# Nanobody variants against 2-iminobutanoate/2-iminopropanoate deaminase

A lone phenylalanine was the only aromatic residue at the nanobody's site on 2-iminobutanoate/2-iminopropanoate deaminase, a surface formed mostly by loops. Every structure and binding effect described here came from computation, and none was measured.

Target sequence: MNEAIKTEKAPKAVGAYSQAIKAGGYLYTSGQIPIDPKTGVFVEGGVEAQTKQVMENLKQVIQEAGLDFDDVIKTTIYILDMGDFAAVNKVYEQYFTKTLPARSCVGVASLPKGALVEIELVASYQNK

Starting nanobody: DVQLVESGGGLVQAGGSLRLSCAASGFTFPDILEYWGRQAPGKGREWVSGIYPELGEAAYASSVKGRFTISRDNAKNTLYLQMNNLKPEDTALYYCARSVMIRRRVKHYWGQGTQVTVSS

Backbone model:
């Protein structure tokens, strides 16, 4: 049976989705966009500020599920303009201190609400 | 030269209604979000309701859902907030705002606000 993860410390799921689903010893998150959960709007600034907020949103979701970034096994990074990759990576890499997860990074035609970056991840309960 | 001007505030008895308007001018970039916030005396700012133009969806804070209705008149470039069944805790300075994307940076713009006072 799948278990939905919900926390007020990340942007609320306001549609037909969960912030994350725990299933089969893994946690699967929705993609996060750079909404500040305290204000309900995008953080001010460009792609580095947006990436930081996205990673902080993911942090809150995985912590609610009893995990941390060392448990992450896969990330997928969606970028509106691939010219931003270095700026996104500069922020993203700061959240991983041990074995780095597998990663995909792709450029897309658009993102929800005009976001510059969206990230989703899969984490494992194997070491818990 | 961008401008957001709120109107429609005032003094109202509990249980009453008010309709706020926000006239926008000078915006040349697409909106990410058009919204209403409020600030009660001695409290921080609270997000109330917003419209995401891309999705056409309205969203509401739990404290006002079912009592407030946000809407937009595209021809007049005006955002509205219909407030029904007002309570004393709704007393606040209400401001409209827009979030826009300029050269791949988010910027927020706010109006000066319109006062709503709900007496018991």
């Amino acid at each position: 049976m799948n278990e939905a993860i919900k926390t007020e410390k990340a942007p609320k799921a306001v549609g037909a989705y969960s912030q994350a689903i725990k299933a089969g010893g893994y946690l699967y998150t929705s993609g996060q966009i750079p909404i500040d959960p305290k204000t309900g709007v995008f953080v001010e600034g460009g792609v580095e500020a947006q990436t930081k907020q996205v990673m902080e949103n993911l942090k809150q979701v995985i912590q609610e599920a009893g995990l941390d970034f060392d448990d992450v096994i896969k990330t997928t990074i969606y970028i509106l303009d691939m010219g931003d990759f270095a700026a996104v990576n500069k922020v993203y890499e700061q959240y991983f201190t041990k074995t780095l997860p597998a990663r995909s990074c792709v450029g897309v035609a658009s993102l929800p609400k005009g976001a510059l970056v969206e990230i989703e991840l899969v984490a494992s309960y194997q070491n818990k | 030269d961008v401008q957001l001007v709120e109107s429609g505030g005032g003094l109202v008895q509990a249980g009453g209604s008010l309709r706020l308007s926000c006239a926008a001018s000078g915006f040349t970039f697409p909106d990410i979000l058009e919204y209403w916030g409020r600030q009660a005396p001695g409290k921080g700012r609270e997000w109330v309701s917003g419209i995401y133009p891309e999705l056409g969806e309205a969203a509401y804070a739990s404290s006002v859902k079912g009592r407030f209705t946000i809407s937009r008149d595209n021809a007049k470039n005006t955002l509205y907030l219909q407030m029904n069944n007002l309570k004393p805790e709704d007393t606040a300075l209400y401001y409209c705002a827009r979030s826009v994307m300029i050269r791949r940076r988010v910027k927020h713009y706010w109006g000066q606000g319109t006062q709503v006072t709900v007496s018991s």

Numbering runs sequentially along each chain and follows no antibody scheme. The phenylalanine, Phe42, lay in a target loop spanning Thr39 to Gly46, which all three of the binder's complementarity-determining regions (CDRs) touched. CDR2 also reached target Lys113 in a second loop, while CDR3 reached Leu116 and the acidic pair Asp81 and Asp84. Each mutant was made from the best design so far, the incumbent, and compared with it.

Mutant 1. Tyr52→Trp enlarged a CDR2 residue that lay against target Lys113 and hydrogen-bonded to the Gly40 backbone. Predicted stability was about the same, and the starting design remained the incumbent. Tryptophan kept the Lys113 contact without the hydrogen bond, suggesting that the bond mattered little or that the larger ring made up for it.

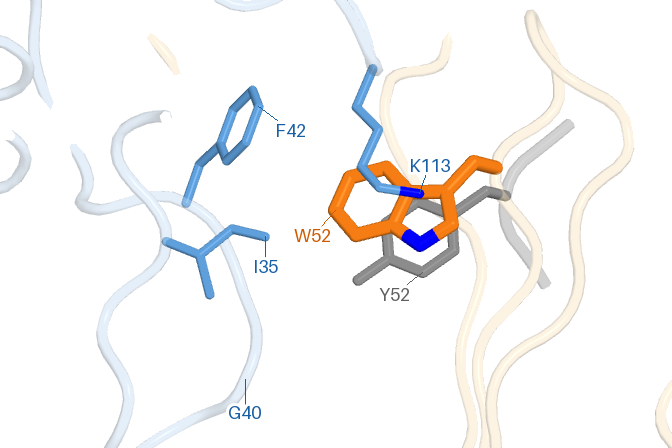
Tyr52→Trp near target Ile35, Gly40, Phe42 and Lys113, with the old side chain gray, the new one orange and target residues blue. Each close-up shows one of several predicted models, with close polar atoms joined by dashes; only those that persist from model to model count as bonds in the text.

Mutant 2. Leu33→Ile in CDR1 came with Val106→Gln in CDR3. Leu33 had touched target Val41, while Val106 had rested on Phe42 and Glu44 and shared a backbone hydrogen bond with Gly45. The pair was predicted to destabilize the complex and was dropped. No reliable pose emerged. A polar amide may have suited Phe42 poorly, but either change could have been responsible.

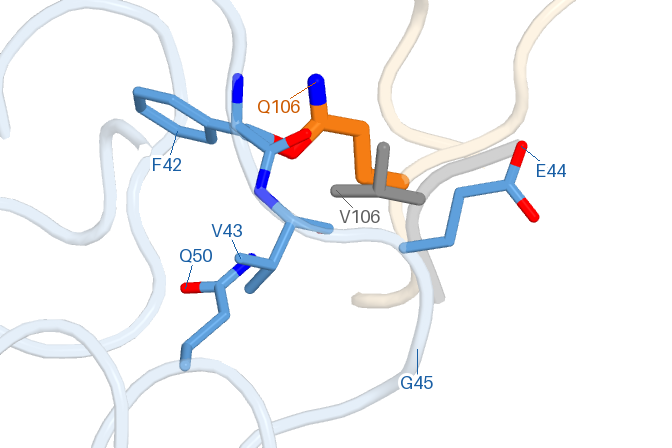
Val106→Gln near target Phe42, Val43, Glu44 and Gly45.

Mutant 3. His108→Tyr replaced a CDR3 residue that contacted target Val41 and Glu44 and hydrogen-bonded to the Phe42 backbone. This change was predicted to destabilize the complex, so histidine stayed. The binder could not be placed with confidence, leaving it a conjecture that the longer ring crowded the loop.

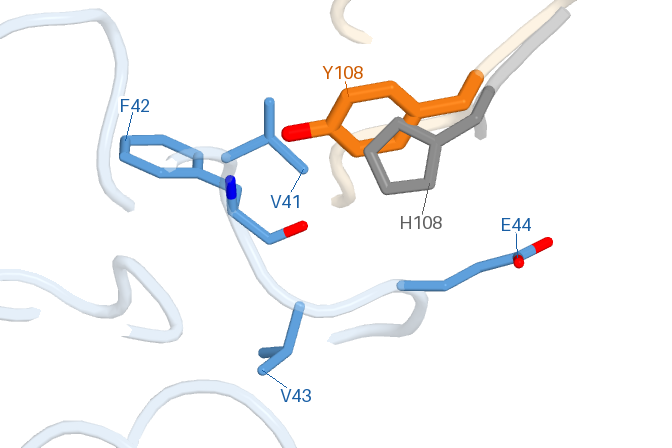
His108→Tyr laid onto the earlier design's pose, beside target Val41 through Glu44.

Mutant 4. Arg104→Lys exchanged one positive side chain for another in CDR3, where arginine had formed salt bridges with target Asp81 and Asp84 and leaned on Leu116. The change was predicted to stabilize the complex, and this mutant became the incumbent. Lysine kept both salt bridges but left Leu116, and binder Leu55 lost contact with target Lys113. The compact ammonium group may have fitted the aspartates better, though the contacts alone did not explain the gain.

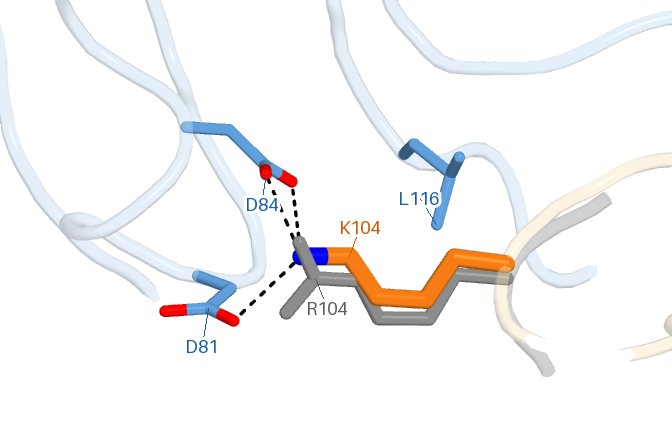
Arg104→Lys with target Asp81, Asp84 and Leu116.

Mutant 5. Tyr52→Trp and Pro53→Ala altered adjacent CDR2 positions. In the incumbent, Tyr52 touched only target Lys113, and Pro53 had no consistent contact. Together they were predicted to stabilize the complex greatly, and both were carried forward. Trp52 lay against target Ile35 and Lys113, while binder Glu54 newly contacted Pro112 and Lys113 and hydrogen-bonded to the latter's backbone. Ala53 still had no regular partner, but removing proline may have let the loop settle around the larger ring. Neither change could take sole credit, since tryptophan alone had been neutral in the starting design and alanine was never tested alone.

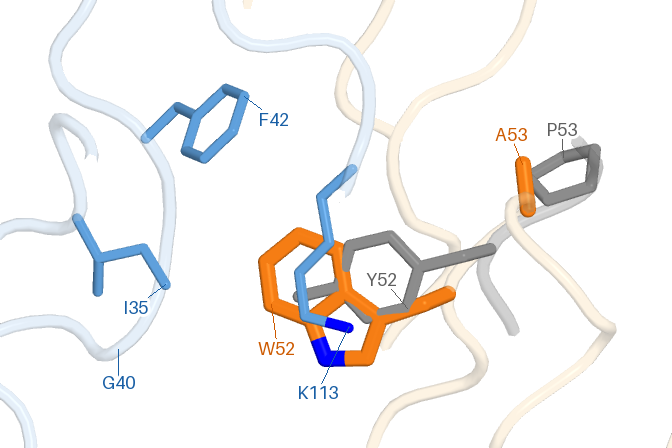
Tyr52→Trp and Pro53→Ala with target Ile35, Gly40, Phe42 and Lys113.

Mutant 6. Trp52→Gln removed the ring lying on target Ile35 and Lys113, and His108→Ile replaced the residue touching Val41 and bonding to the Phe42 backbone. The combination was predicted to destabilize the complex severely and was discarded. Gln52 made no lasting contact, and Ile108 engaged target Glu44 through packing and a backbone hydrogen bond. Binder Glu54 traded its Pro112 contact and backbone bond for a salt bridge to target Lys113, which binder Glu57 lost, while binder Ile32 and Met101 reached target Gly114. Lost aromatic packing was a plausible cause, though the two changes were not separated.

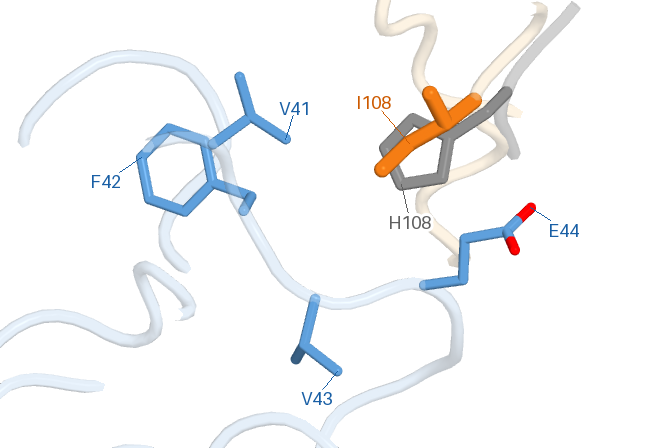
His108→Ile beside target Val41, Phe42, Val43 and Glu44.

Mutant 7. Tyr35→Trp enlarged a CDR1 ring that rested on target Val41. The complex was predicted to be about as stable as before, and the incumbent stood. Trp35 touched the same valine, and binder His108 gained a backbone hydrogen bond to target Glu44. The small valine probably offered little extra surface for a larger ring to cover.

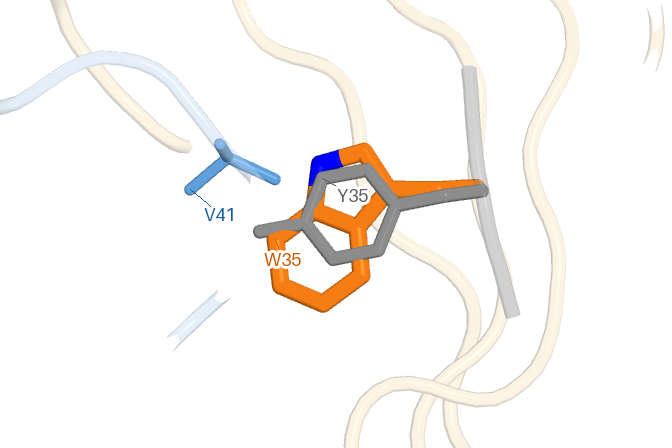
Tyr35→Trp beside target Val41.

Mutant 8. Lys104→Arg and His108→Arg placed two arginines in CDR3. Lys104 had bridged target Asp81 and Asp84, and His108 had contacted Val41 and the Phe42 backbone. These changes were predicted to destabilize the complex strongly, and neither was kept. The modelled pose was too uncertain to interpret. Arginine had already been less favorable than lysine at 104, so the reversal probably contributed, but the share due to position 108 was unknown.

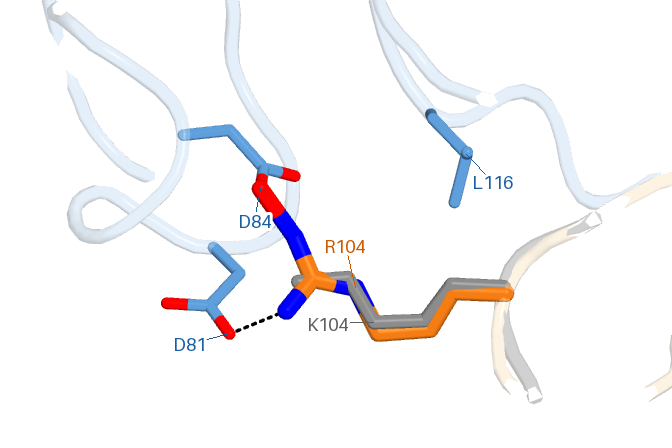
Lys104→Arg with target Asp81, Asp84 and Leu116.

Mutant 9. Lys104→Asp reversed the charge of the CDR3 residue paired with target Asp81 and Asp84. The reversal was predicted to destabilize the complex, and lysine was retained. Asp104 made neither salt bridge and only grazed target Gly45, Gly46, Val47 and Leu116. The acidic pair presumably repelled a third carboxylate.

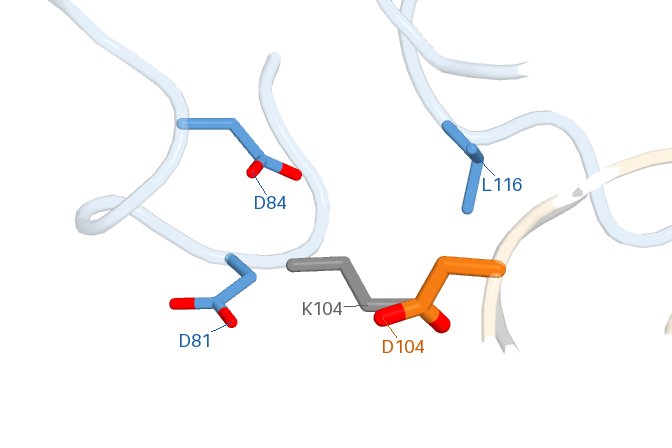
Lys104→Asp with target Asp81, Asp84 and Leu116.

Mutant 10. Glu54→Gln in CDR2 accompanied His108→Thr in CDR3. Glu54 had lain against target Pro112 and Lys113 and bonded to the Lys113 backbone, while His108 had touched Val41 and bonded to the Phe42 backbone. Predicted stability hardly moved, so the incumbent stayed. Gln54 preserved the glutamate's contacts and added a hydrogen bond to the target Leu111 backbone. Thr108 switched to target Glu44, with packing and a backbone hydrogen bond. The result could have reflected two neutral changes or two opposing ones.

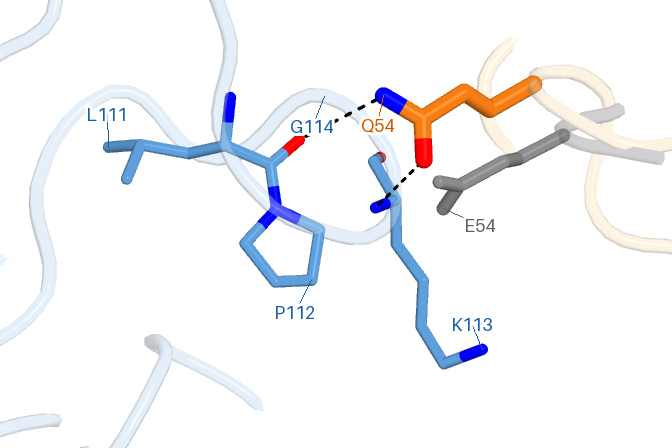
Glu54→Gln with target Leu111, Pro112, Lys113 and Gly114.

Mutant 11. His108→Thr was made alone, again removing the imidazole from target Val41 and the Phe42 backbone. It was predicted to destabilize the complex greatly and was rejected. Thr108 lay against target Glu44 and made both a backbone hydrogen bond and a further one to it, and binder framework residue Trp47 reached target Thr39. These contacts apparently did not replace what histidine had supplied. The comparison implied that Gln54 had offset a penalty in mutant 10.

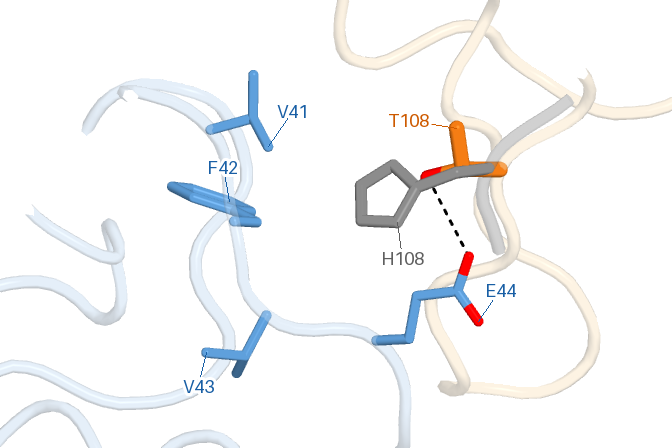
His108→Thr beside target Val41, Phe42, Val43 and Glu44.

Mutant 12. Trp52→Lys replaced the CDR2 ring on target Ile35 and Lys113, and Lys104→Tyr replaced the CDR3 partner of Asp81 and Asp84. The two were predicted to destabilize the complex sharply, leaving the incumbent in place. No trustworthy pose was obtained. A positive charge near target Lys113 and the loss of one near the aspartates were both plausible liabilities, but their effects could not be told apart.

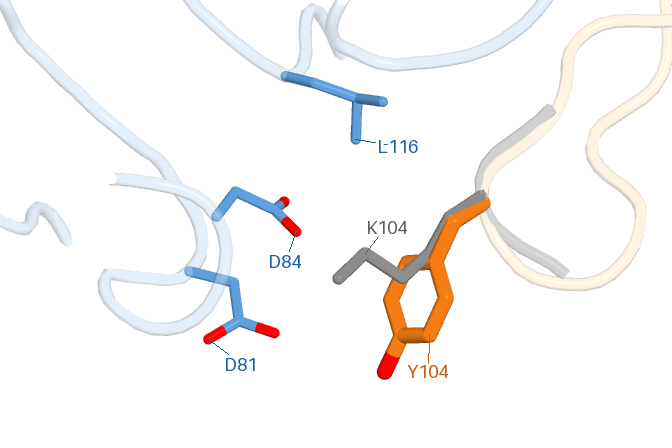
Lys104→Tyr laid onto the earlier design's pose, with target Asp81, Asp84 and Leu116.

Mutant 13. Val106→Asn put an amide where CDR3 had rested on target Phe42 and Glu44 and paired its backbone with Gly45. This was predicted to destabilize the complex, so valine stayed. Asn106 kept the Gly45 bond and added one to the Val43 backbone, and binder Trp47 touched target Thr39, but the packing against Phe42 and Glu44 disappeared. Nonpolar contact seemed worth more here than another hydrogen bond, a reading consistent with the glutamine in mutant 2.

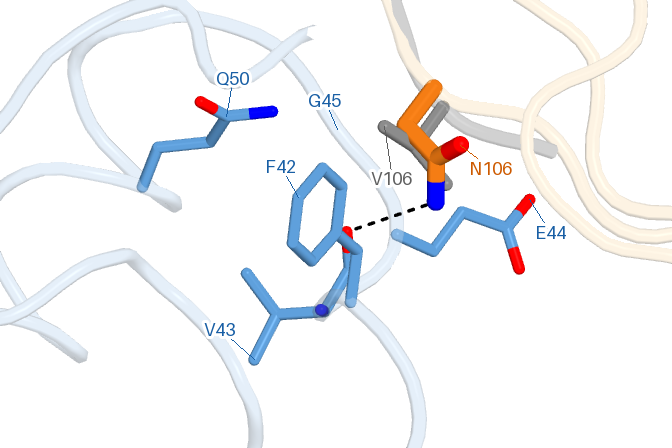
Val106→Asn near target Phe42, Val43, Glu44 and Gly45.

Mutant 14. Lys107→Asp reversed the charge of a CDR3 residue that only brushed target Glu44. It was predicted to leave stability essentially unchanged and was not adopted. Asp107 sat close to the like-charged Glu44 without an evident penalty, perhaps because water screened this marginal contact.

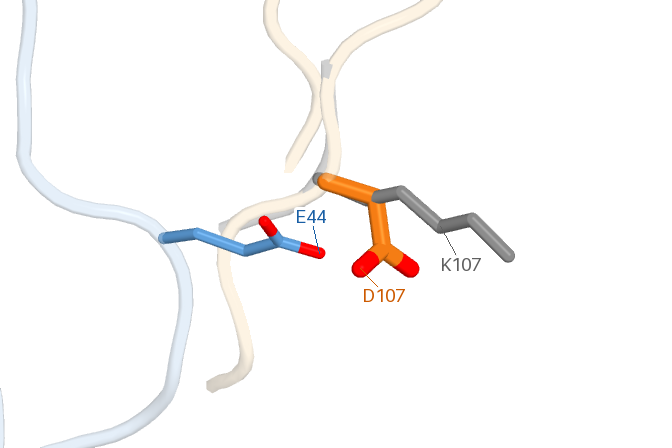
Lys107→Asp beside target Glu44.

Mutant 15. Glu54→Gln, now alone, neutralized the CDR2 residue that contacted target Pro112 and Lys113 and bonded to the Lys113 backbone. The change was predicted to stabilize the complex, giving a new incumbent. Gln54 retained those contacts and again hydrogen-bonded to the target Leu111 backbone. An amide can donate a hydrogen bond to a backbone carbonyl, as a carboxylate cannot, which probably explained the gain.

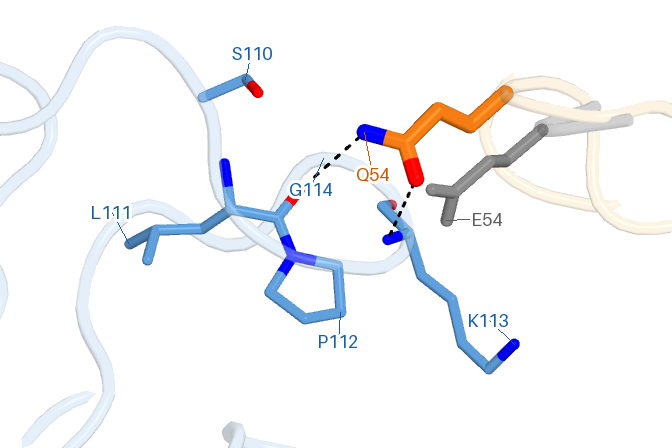
Glu54→Gln with target Ser110 through Gly114.

Mutant 16. Asp31→Ile changed a CDR1 residue with no persistent target contact, and His108→Gly removed the CDR3 side chain then touching target Val41 and Glu44 and bonding to the Phe42 backbone. The pair was predicted to stabilize the complex, and both were kept. Ile31 also lacked a steady partner, and Gly108 made only a backbone hydrogen bond to target Glu44. The contacts did not explain the gain, since isoleucine and threonine at 108 had made that bond too. Glycine may have allowed it with less strain, but neither change was tested alone.

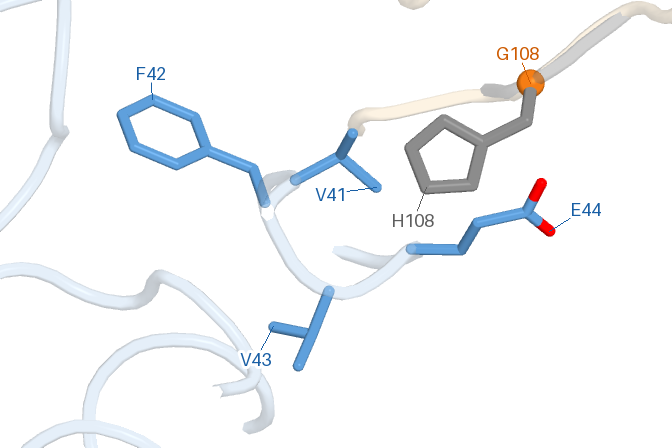
His108→Gly beside target Val41, Phe42, Val43 and Glu44.

Mutant 16 was the best design overall, carrying Asp31→Ile, Tyr52→Trp, Pro53→Ala, Glu54→Gln, Arg104→Lys and His108→Gly. Together these changes were predicted to stabilize the complex greatly relative to the start, and the interface was modelled with confidence.

Final nanobody: DVQLVESGGGLVQAGGSLRLSCAASGFTFPIILEYWGRQAPGKGREWVSGIWAQLGEAAYASSVKGRFTISRDNAKNTLYLQMNNLKPEDTALYYCARSVMIRKRVKGYWGQGTQVTVSS

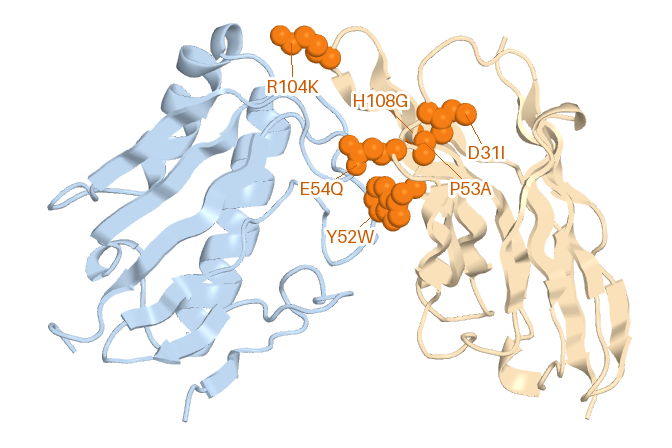
The whole final complex, with the target pale blue, the binder pale orange and side chains that differ from the start as orange spheres.

Around target Lys113, the predictions favored an aromatic ring and a neutral amide from CDR2. Binder Trp52, accompanied by Ala53, covered target Ile35, Phe42 and Lys113. Binder Gln54 bonded to the backbones of target Leu111 and Lys113, and binder Glu57 supplied a salt bridge to that lysine. Opposite target Asp81 and Asp84, the predictions favored a positive charge at binder position 104, with lysine ahead of arginine.

Along the target's Phe42 loop, the favored design relied on packing from binder Ile32, Leu33, Tyr35 and Val106, with backbone hydrogen bonds from positions 106 and 108. A small nonpolar side chain suited 106. Position 108 was sensitive, and the only replacement for histidine found in an improved mutant was glycine, together with Ile31. Larger rings at 35 and charge reversal at 107 offered no predicted benefit. The predictions argued against an acid at 104, an amide at 106 and tyrosine or threonine at 108, and, less certainly because the changes came in pairs, against glutamine or lysine at 52, tyrosine at 104 and isoleucine or arginine at 108.